Fitting a minibinder to holo-[acyl-carrier-protein] synthase

A lone tryptophan sits among hydrophobic and charged side chains on a largely helical surface of holo-[acyl-carrier-protein] synthase from unclassified Armatimonadota. That surface was the site for an 84-residue minibinder. All structures and binding effects here were computed, and none were measured.

Target sequence: MPIVGVGTDIVEIKRIEEISKKTNRFCQRVFTPAEVEYCNSKGRARYASFAARFAAKEAIAKAIGHPLSWQDVEITATRDGKPCVQLRGRAKELAANAAIHVSLSHAKDYACAVALVEVDPKS

Starting binder: SEEEEEFKEALKEFEQDVKIVMLSPTILKDSGITKKEMEAIGKYVLERVKSLEVLREIVEHMAEGVEKGKLDVKKLRELVKKVQ

Predicted complex (target, then binder):
């Protein structure tokens, strides 16, 4: 079960909040409809949730080592709230034989994420 | 007017994509442009562009770069020379 890539990113929550409030096009461009619905459900914590997912998408791109489309990477949650990654299109092709693991966190002013690319040894 | 409204909407779209690029370390790195350079291009276009046709070309180019996760900066600079 070799890890072949690691990525991390940190982003200021206020920067995400500011751009999101000016127009909804930022969120529509960067996040999937499911991600938008999930983050908005967090009320006052919505921008921390958006920022954490932004950082996660950046971290995943770094871990894979290729440019990715924002809409091809979706951060979902399990029933226990554990973040998971769903890949589409080119991102799915680039990571065809890999599992992508993420962890998201935030504090007062910042959100961060780590991503690991694990290759399935059978393939 | 209808054309004036299209111009304002295109400016908003441009500004949003500039901000996305500036926020994204991966786009900046993969495109070979600094945050400061992207900011300078953004300000220049927002302050000086007058042609809707030129602005549309720039918006389409920015949108493609954001969508792909990599901006062709050489082409962007060529388009920016058409401003004014």
């Amino acid at each position: 079960m070799p890890i072949v890539g690691v990525g991390t990113d940190i982003v200021e929550i206020k920067r995400i909040e500011e751009i999101s409030k000016k127009t909804n096009r930022f969120c529509q461009r960067v996040f999937t409809p499911a991600e938008v619905e999930y983050c908005n459900s967090k009320g006052r914590a919505r921008y921390a949730s958006f920022a954490a997912r932004f950082a996660a998408k950046e971290a995943i791109a770094k871990a894979i080592g290729h440019p990715l489309s924002w809409q091809d990477v979706e951060i979902t949650a399990t029933r226990d709230g554990k973040p998971c990654v769903q890949l589409r299109g080119r991102a799915k092709e680039l990571a065809a034989n890999a599992a992508i693991h993420v962890s998201l966190s935030h504090a007062k002013d910042y959100a961060c994420a780590v991503a690991l690319v694990e290759v399935d040894p059978k393939s | 007017s209808e054309e004036e409204e299209e111009f304002k909407e295109a400016l908003k779209e441009f500004e949003q994509d500039v901000k996305i690029v500036m926020l994204s370390p991966t786009i900046l790195k993969d495109s070979g442009i600094t945050k400061k350079e992207m900011e300078a291009i953004g300000k220049y276009v927002l302050e000086r562009v007058k042609s809707l046709e030129v602005l549309r070309e720039i918006v389409e180019h920015m949108a493609e770069g954001v969508e792909k996760g990599k901006l062709d900066v050489k082409k962007l600079r060529e388009l920016v020379k058409k401003v004014q």

The binder's first helix lay along target Ile19 and Phe26, while its second met target Glu58, Pro67 and the tryptophan, Trp70. Each candidate added binder mutations to the template, the best design so far, and was compared with it.

The first candidate, Glu13 to Lys with Pro25 to Gln, scored far below the template. Glu13 had formed a salt bridge with target Arg25, and Pro25 had rested against target Glu58 and Lys62. No reliable pose emerged, but lysine facing arginine would be expected to repel.

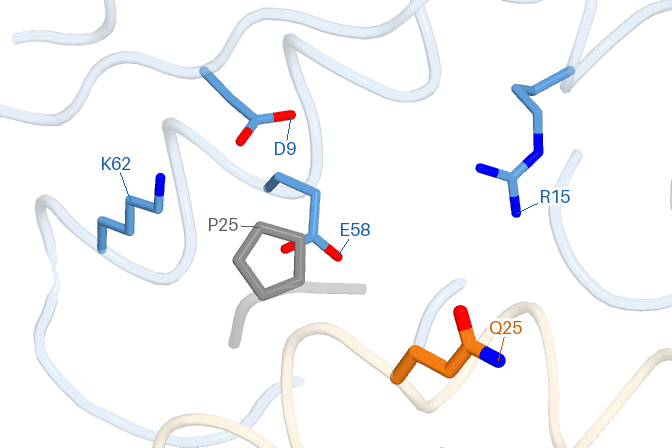
Pro25 to Gln overlaid on the earlier pose near target Glu58 and Lys62, with the old side chain gray, the new one orange and target residues blue. The close-ups each come from a single predicted structure, whose polar contacts are dashed; only those that persist from model to model count as bonds in the text.

Lys19 to Glu and Ile20 to His improved predicted binding. In the first helix, Lys19 had sat near the like charge of target Lys22, whereas glutamate formed a salt bridge with it. His20 kept isoleucine's contact with target Phe26 and also reached Trp70. Either could have helped, and both entered the template.

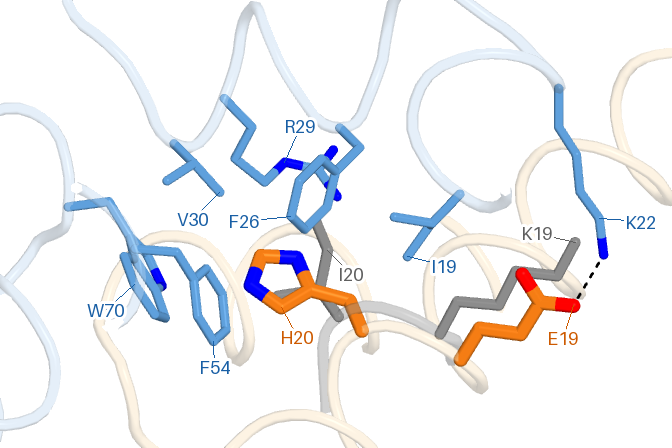
Lys19 to Glu and Ile20 to His beside target Lys22, Phe26 and Trp70.

With His20 to Arg and Leu23 to Glu, the modelled interaction got much weaker. His20 had touched target Phe26 and Trp70, and neighboring Leu23 had nestled against target Val11, Phe26 and Phe54. The pose was uncertain, though charges probably suited this hydrophobic patch poorly.

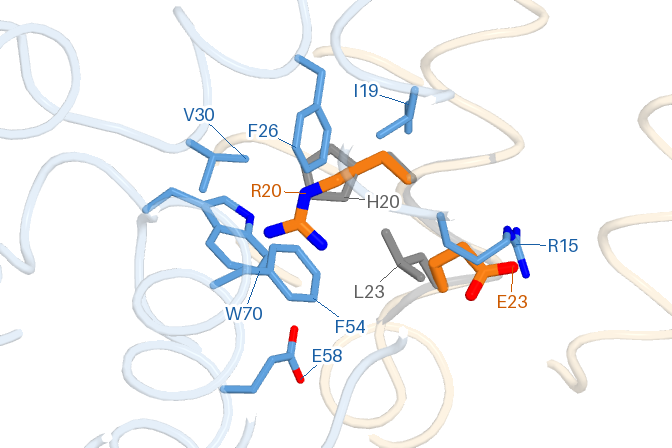
His20 to Arg and Leu23 to Glu overlaid on the earlier pose near target Phe26, Phe54 and Trp70.

Glu19 to Asp and Asp30 to Gln were predicted to be very damaging, leaving no dependable pose. Shorter aspartate may have struggled to reach target Ile19 and Lys22, but the second helix's contact with target Pro67, through Asp30, was also at stake.

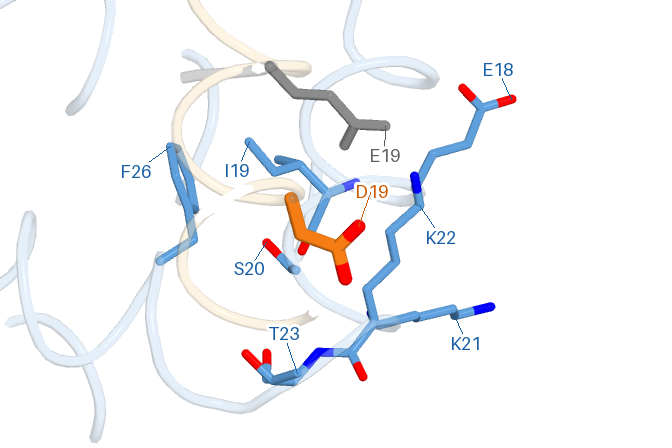
Glu19 to Asp overlaid on the earlier pose near target Ile19 and Lys22.

Glu15 to Gln with Glu19 to Val sharply reduced predicted binding. Both glutamates had paired with target Lys22. The model could not place this binder with confidence, perhaps because neither replacement offered that lysine a negative charge.

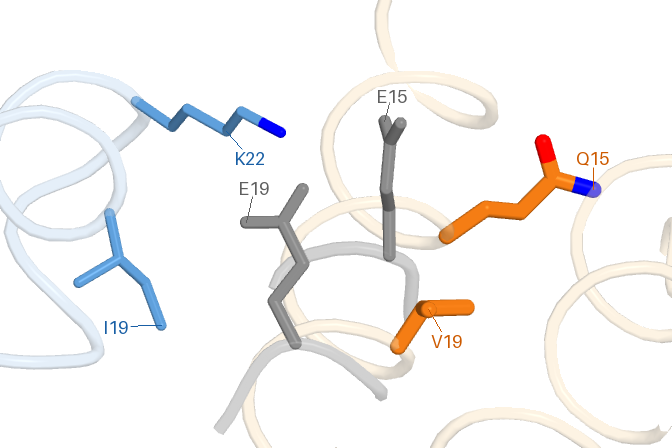
Glu15 to Gln and Glu19 to Val overlaid on the earlier pose near target Ile19 and Lys22.

Lys12 to Leu and Gln16 to Ser, both in the first helix, scored above the template and were carried forward. Position 12 only grazed target Thr23 either way. Serine gave up glutamine's hydrogen bonds to target Thr23 and the backbone of Ile19 and Phe26, while binder Leu23 gained contact with target Ile19. These contacts did not readily explain the improvement.

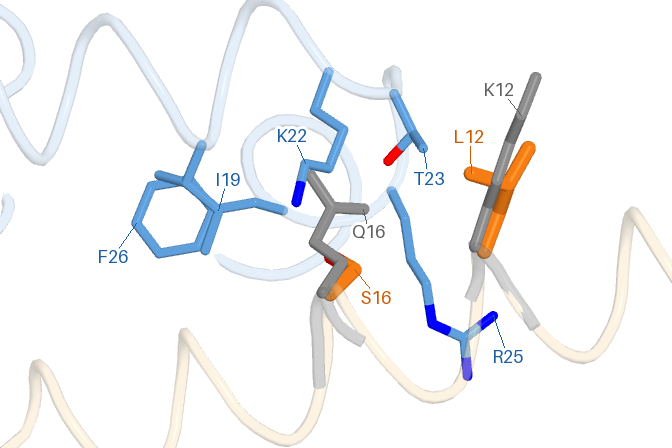
Lys12 to Leu and Gln16 to Ser near target Ile19, Thr23 and Phe26.

Predicted binding fell with Ser16 to Asp and Asp17 to Glu. Asp16 added a hydrogen bond to target Thr23, and Glu17 kept the salt bridges to target Arg25 and Arg29 but stopped packing against Arg25. The extra polar contact brought no net benefit, for unclear reasons.

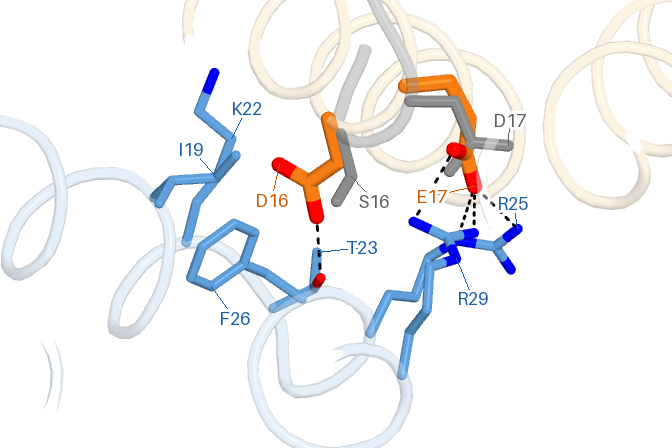
Ser16 to Asp and Asp17 to Glu beside target Thr23, Arg25 and Arg29.

Glu13 to Ser with Gly69 to Pro made the modelled interaction far weaker, with no trustworthy pose. Serine removed a charge that had paired with target Arg25. Proline may also have strained the binder loop where flexible glycine had brushed target Pro67 and Leu68.

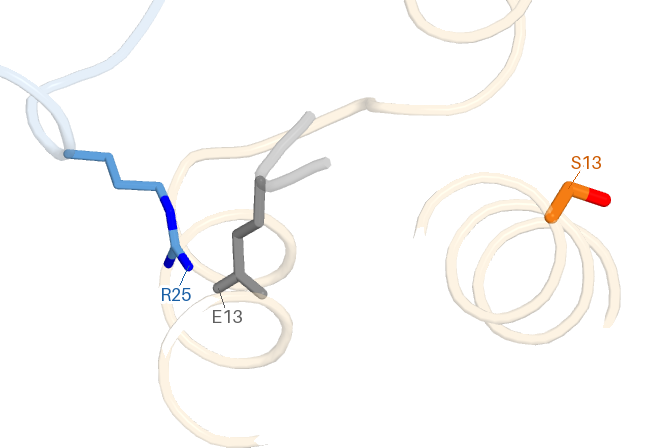
Glu13 to Ser overlaid on the earlier pose near target Arg25.

Glu15 to Ile and Gly69 to Ala scored far below the template and yielded no convincing pose. Glu15 had no stable target contact in this template, and Gly69 only a faint one, so contacts explained little. The loop may have needed a backbone shape that favors glycine.

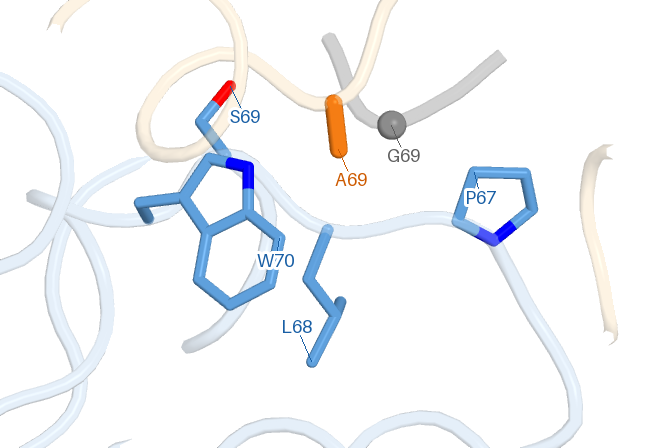
Gly69 to Ala overlaid on the earlier pose near target Pro67 and Leu68.

Glu19 to Trp with Asp30 to Asn reduced predicted binding. Glu19 had been pairing with target Arg15 in this template; tryptophan lay against Arg15 and Ile19 but could not form that salt bridge. Asn30 touched target Pro67 just as aspartate had, making the lost charge a plausible cause.

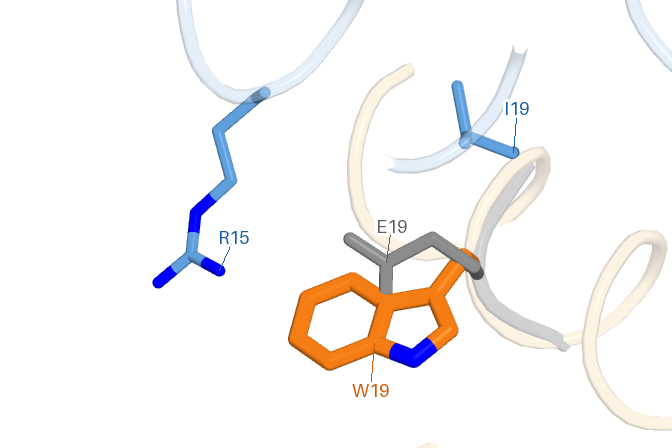
Glu19 to Trp beside target Arg15 and Ile19.

Leu23 to Val and Val66 to Lys were predicted to be severely damaging, and the pose became unreliable. Valine may have been too short to replace leucine against target Arg15 and Ile19. In the fourth helix, lysine put a positive charge where Val66 had touched target Arg29.

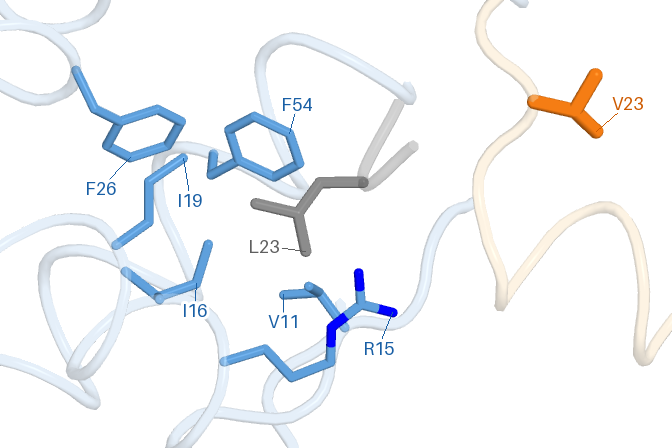
Leu23 to Val overlaid on the earlier pose near target Arg15, Ile19 and Phe54.

Ser24 to Val with Lys70 to Arg greatly weakened the modelled interaction. Ser24, just before the second helix, had hydrogen-bonded to target Glu58, which valine's side chain cannot do. Lys70, in a loop, had leaned on target Pro67. Neither replacement held a steady contact, the binder shifted, and salt bridges to target Arg15 and Arg25 disappeared.

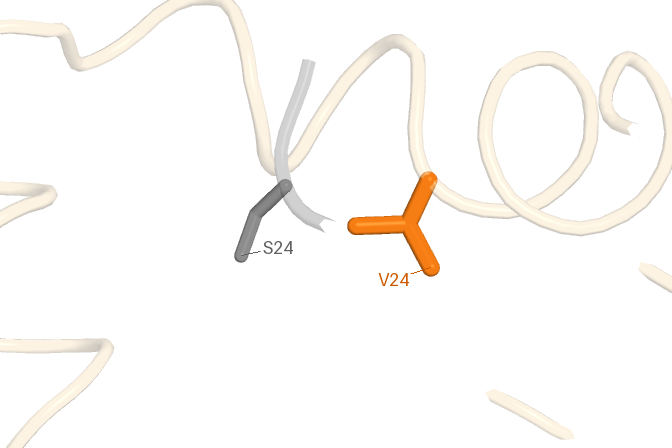
Ser24 to Val with the old binder overlaid on the new pose, and no target residue close enough to draw.

Asp17 to Leu and Asp30 to Phe were predicted to be advantageous, and both joined the template. Leu17 traded salt bridges to target Arg25 and Arg29 for packing against Arg29. Binder Glu9 picked up Arg25, while Ser16 and His20 hydrogen-bonded to Arg29. Phe30 spread across the target loop of Gly65, His66 and Pro67, where aspartate had reached only Pro67.

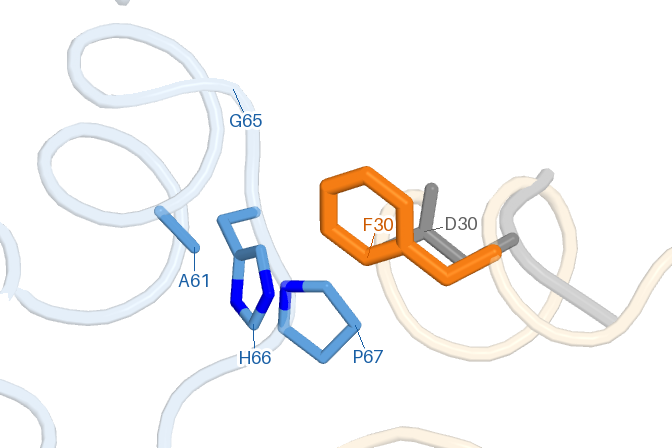
Asp30 to Phe beside target Gly65, His66 and Pro67.

Glu9 to Asp with Lys68 to Arg left predicted binding essentially unchanged, so the template stayed. Asp9 preserved the salt bridge to target Arg25, and position 68, in the fourth helix, still only skimmed target Pro67, Leu68 and Ser69.

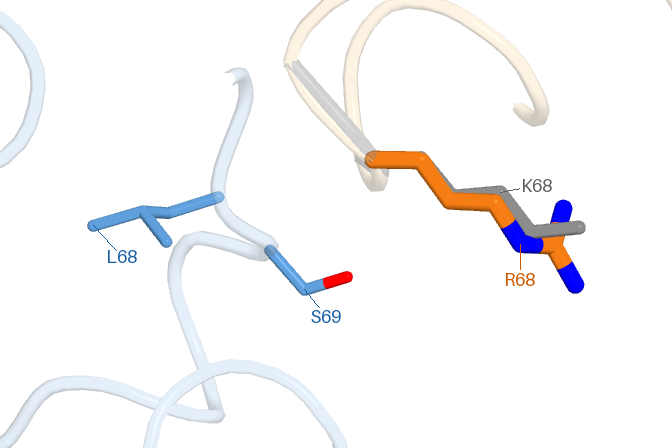
Lys68 to Arg near target Leu68 and Ser69.

Glu9 to Ser and Phe30 to Leu scored below the template. The salt bridge to target Arg25 became a hydrogen bond, and leucine touched only Pro67 of the target loop that the broad ring had covered. Either loss could have mattered.

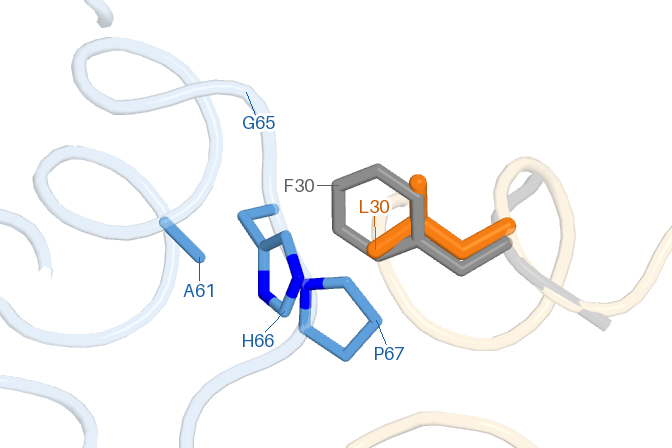
Phe30 to Leu beside target Gly65, His66 and Pro67.

Ser24 to Asn with Lys68 to Arg strongly reduced predicted binding. Asn24 kept the hydrogen bond to target Glu58 and pressed against Glu58 and Trp70, while binder Ile27 and Glu67 lost their contacts with Trp70. Arg68 remained peripheral and had been tolerated alongside Asp9, so crowding by asparagine was the likelier cause.

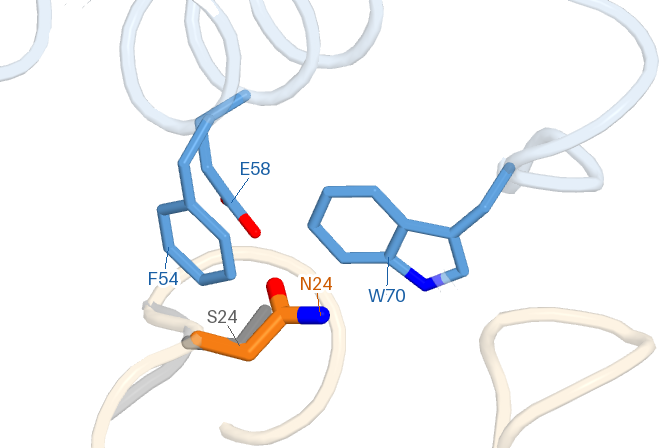
Ser24 to Asn beside target Phe54, Glu58 and Trp70.

The best design overall carried Lys12 to Leu, Gln16 to Ser, Asp17 to Leu, Lys19 to Glu, Ile20 to His and Asp30 to Phe. It scored far above the start, with a confidently predicted interface.

Final binder: SEEEEEFKEALLEFESLVEHVMLSPTILKFSGITKKEMEAIGKYVLERVKSLEVLREIVEHMAEGVEKGKLDVKKLRELVKKVQ

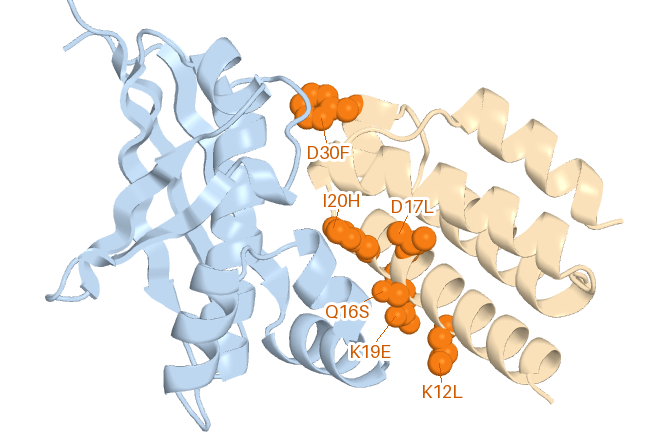
The final complex, with the target pale blue, the binder pale orange and side chains that differ from the start as orange spheres.

Mutations came in pairs, so preferences at single positions remain inferences. For this target, the predictions favor acids at binder positions 9 and 13 facing target Arg25, and glutamate at 19 near target Lys22 or Arg15. They favor His20 and Leu23 on the hydrophobic patch, with Ile27 against target Trp70, Leu17 against target Arg29, and an aromatic ring at 30 over the target's Pro67 loop. Small polar side chains suit position 16, beside target Arg29, and position 24, where serine joins Thr26 in hydrogen-bonding to target Glu58. Binder Val66 and Glu67 add backbone hydrogen bonds to target Trp70.

The predictions argue against placing charges in the hydrophobic patch, pointing lysines at the target's basic residues, enlarging Ser24 or replacing Gly69.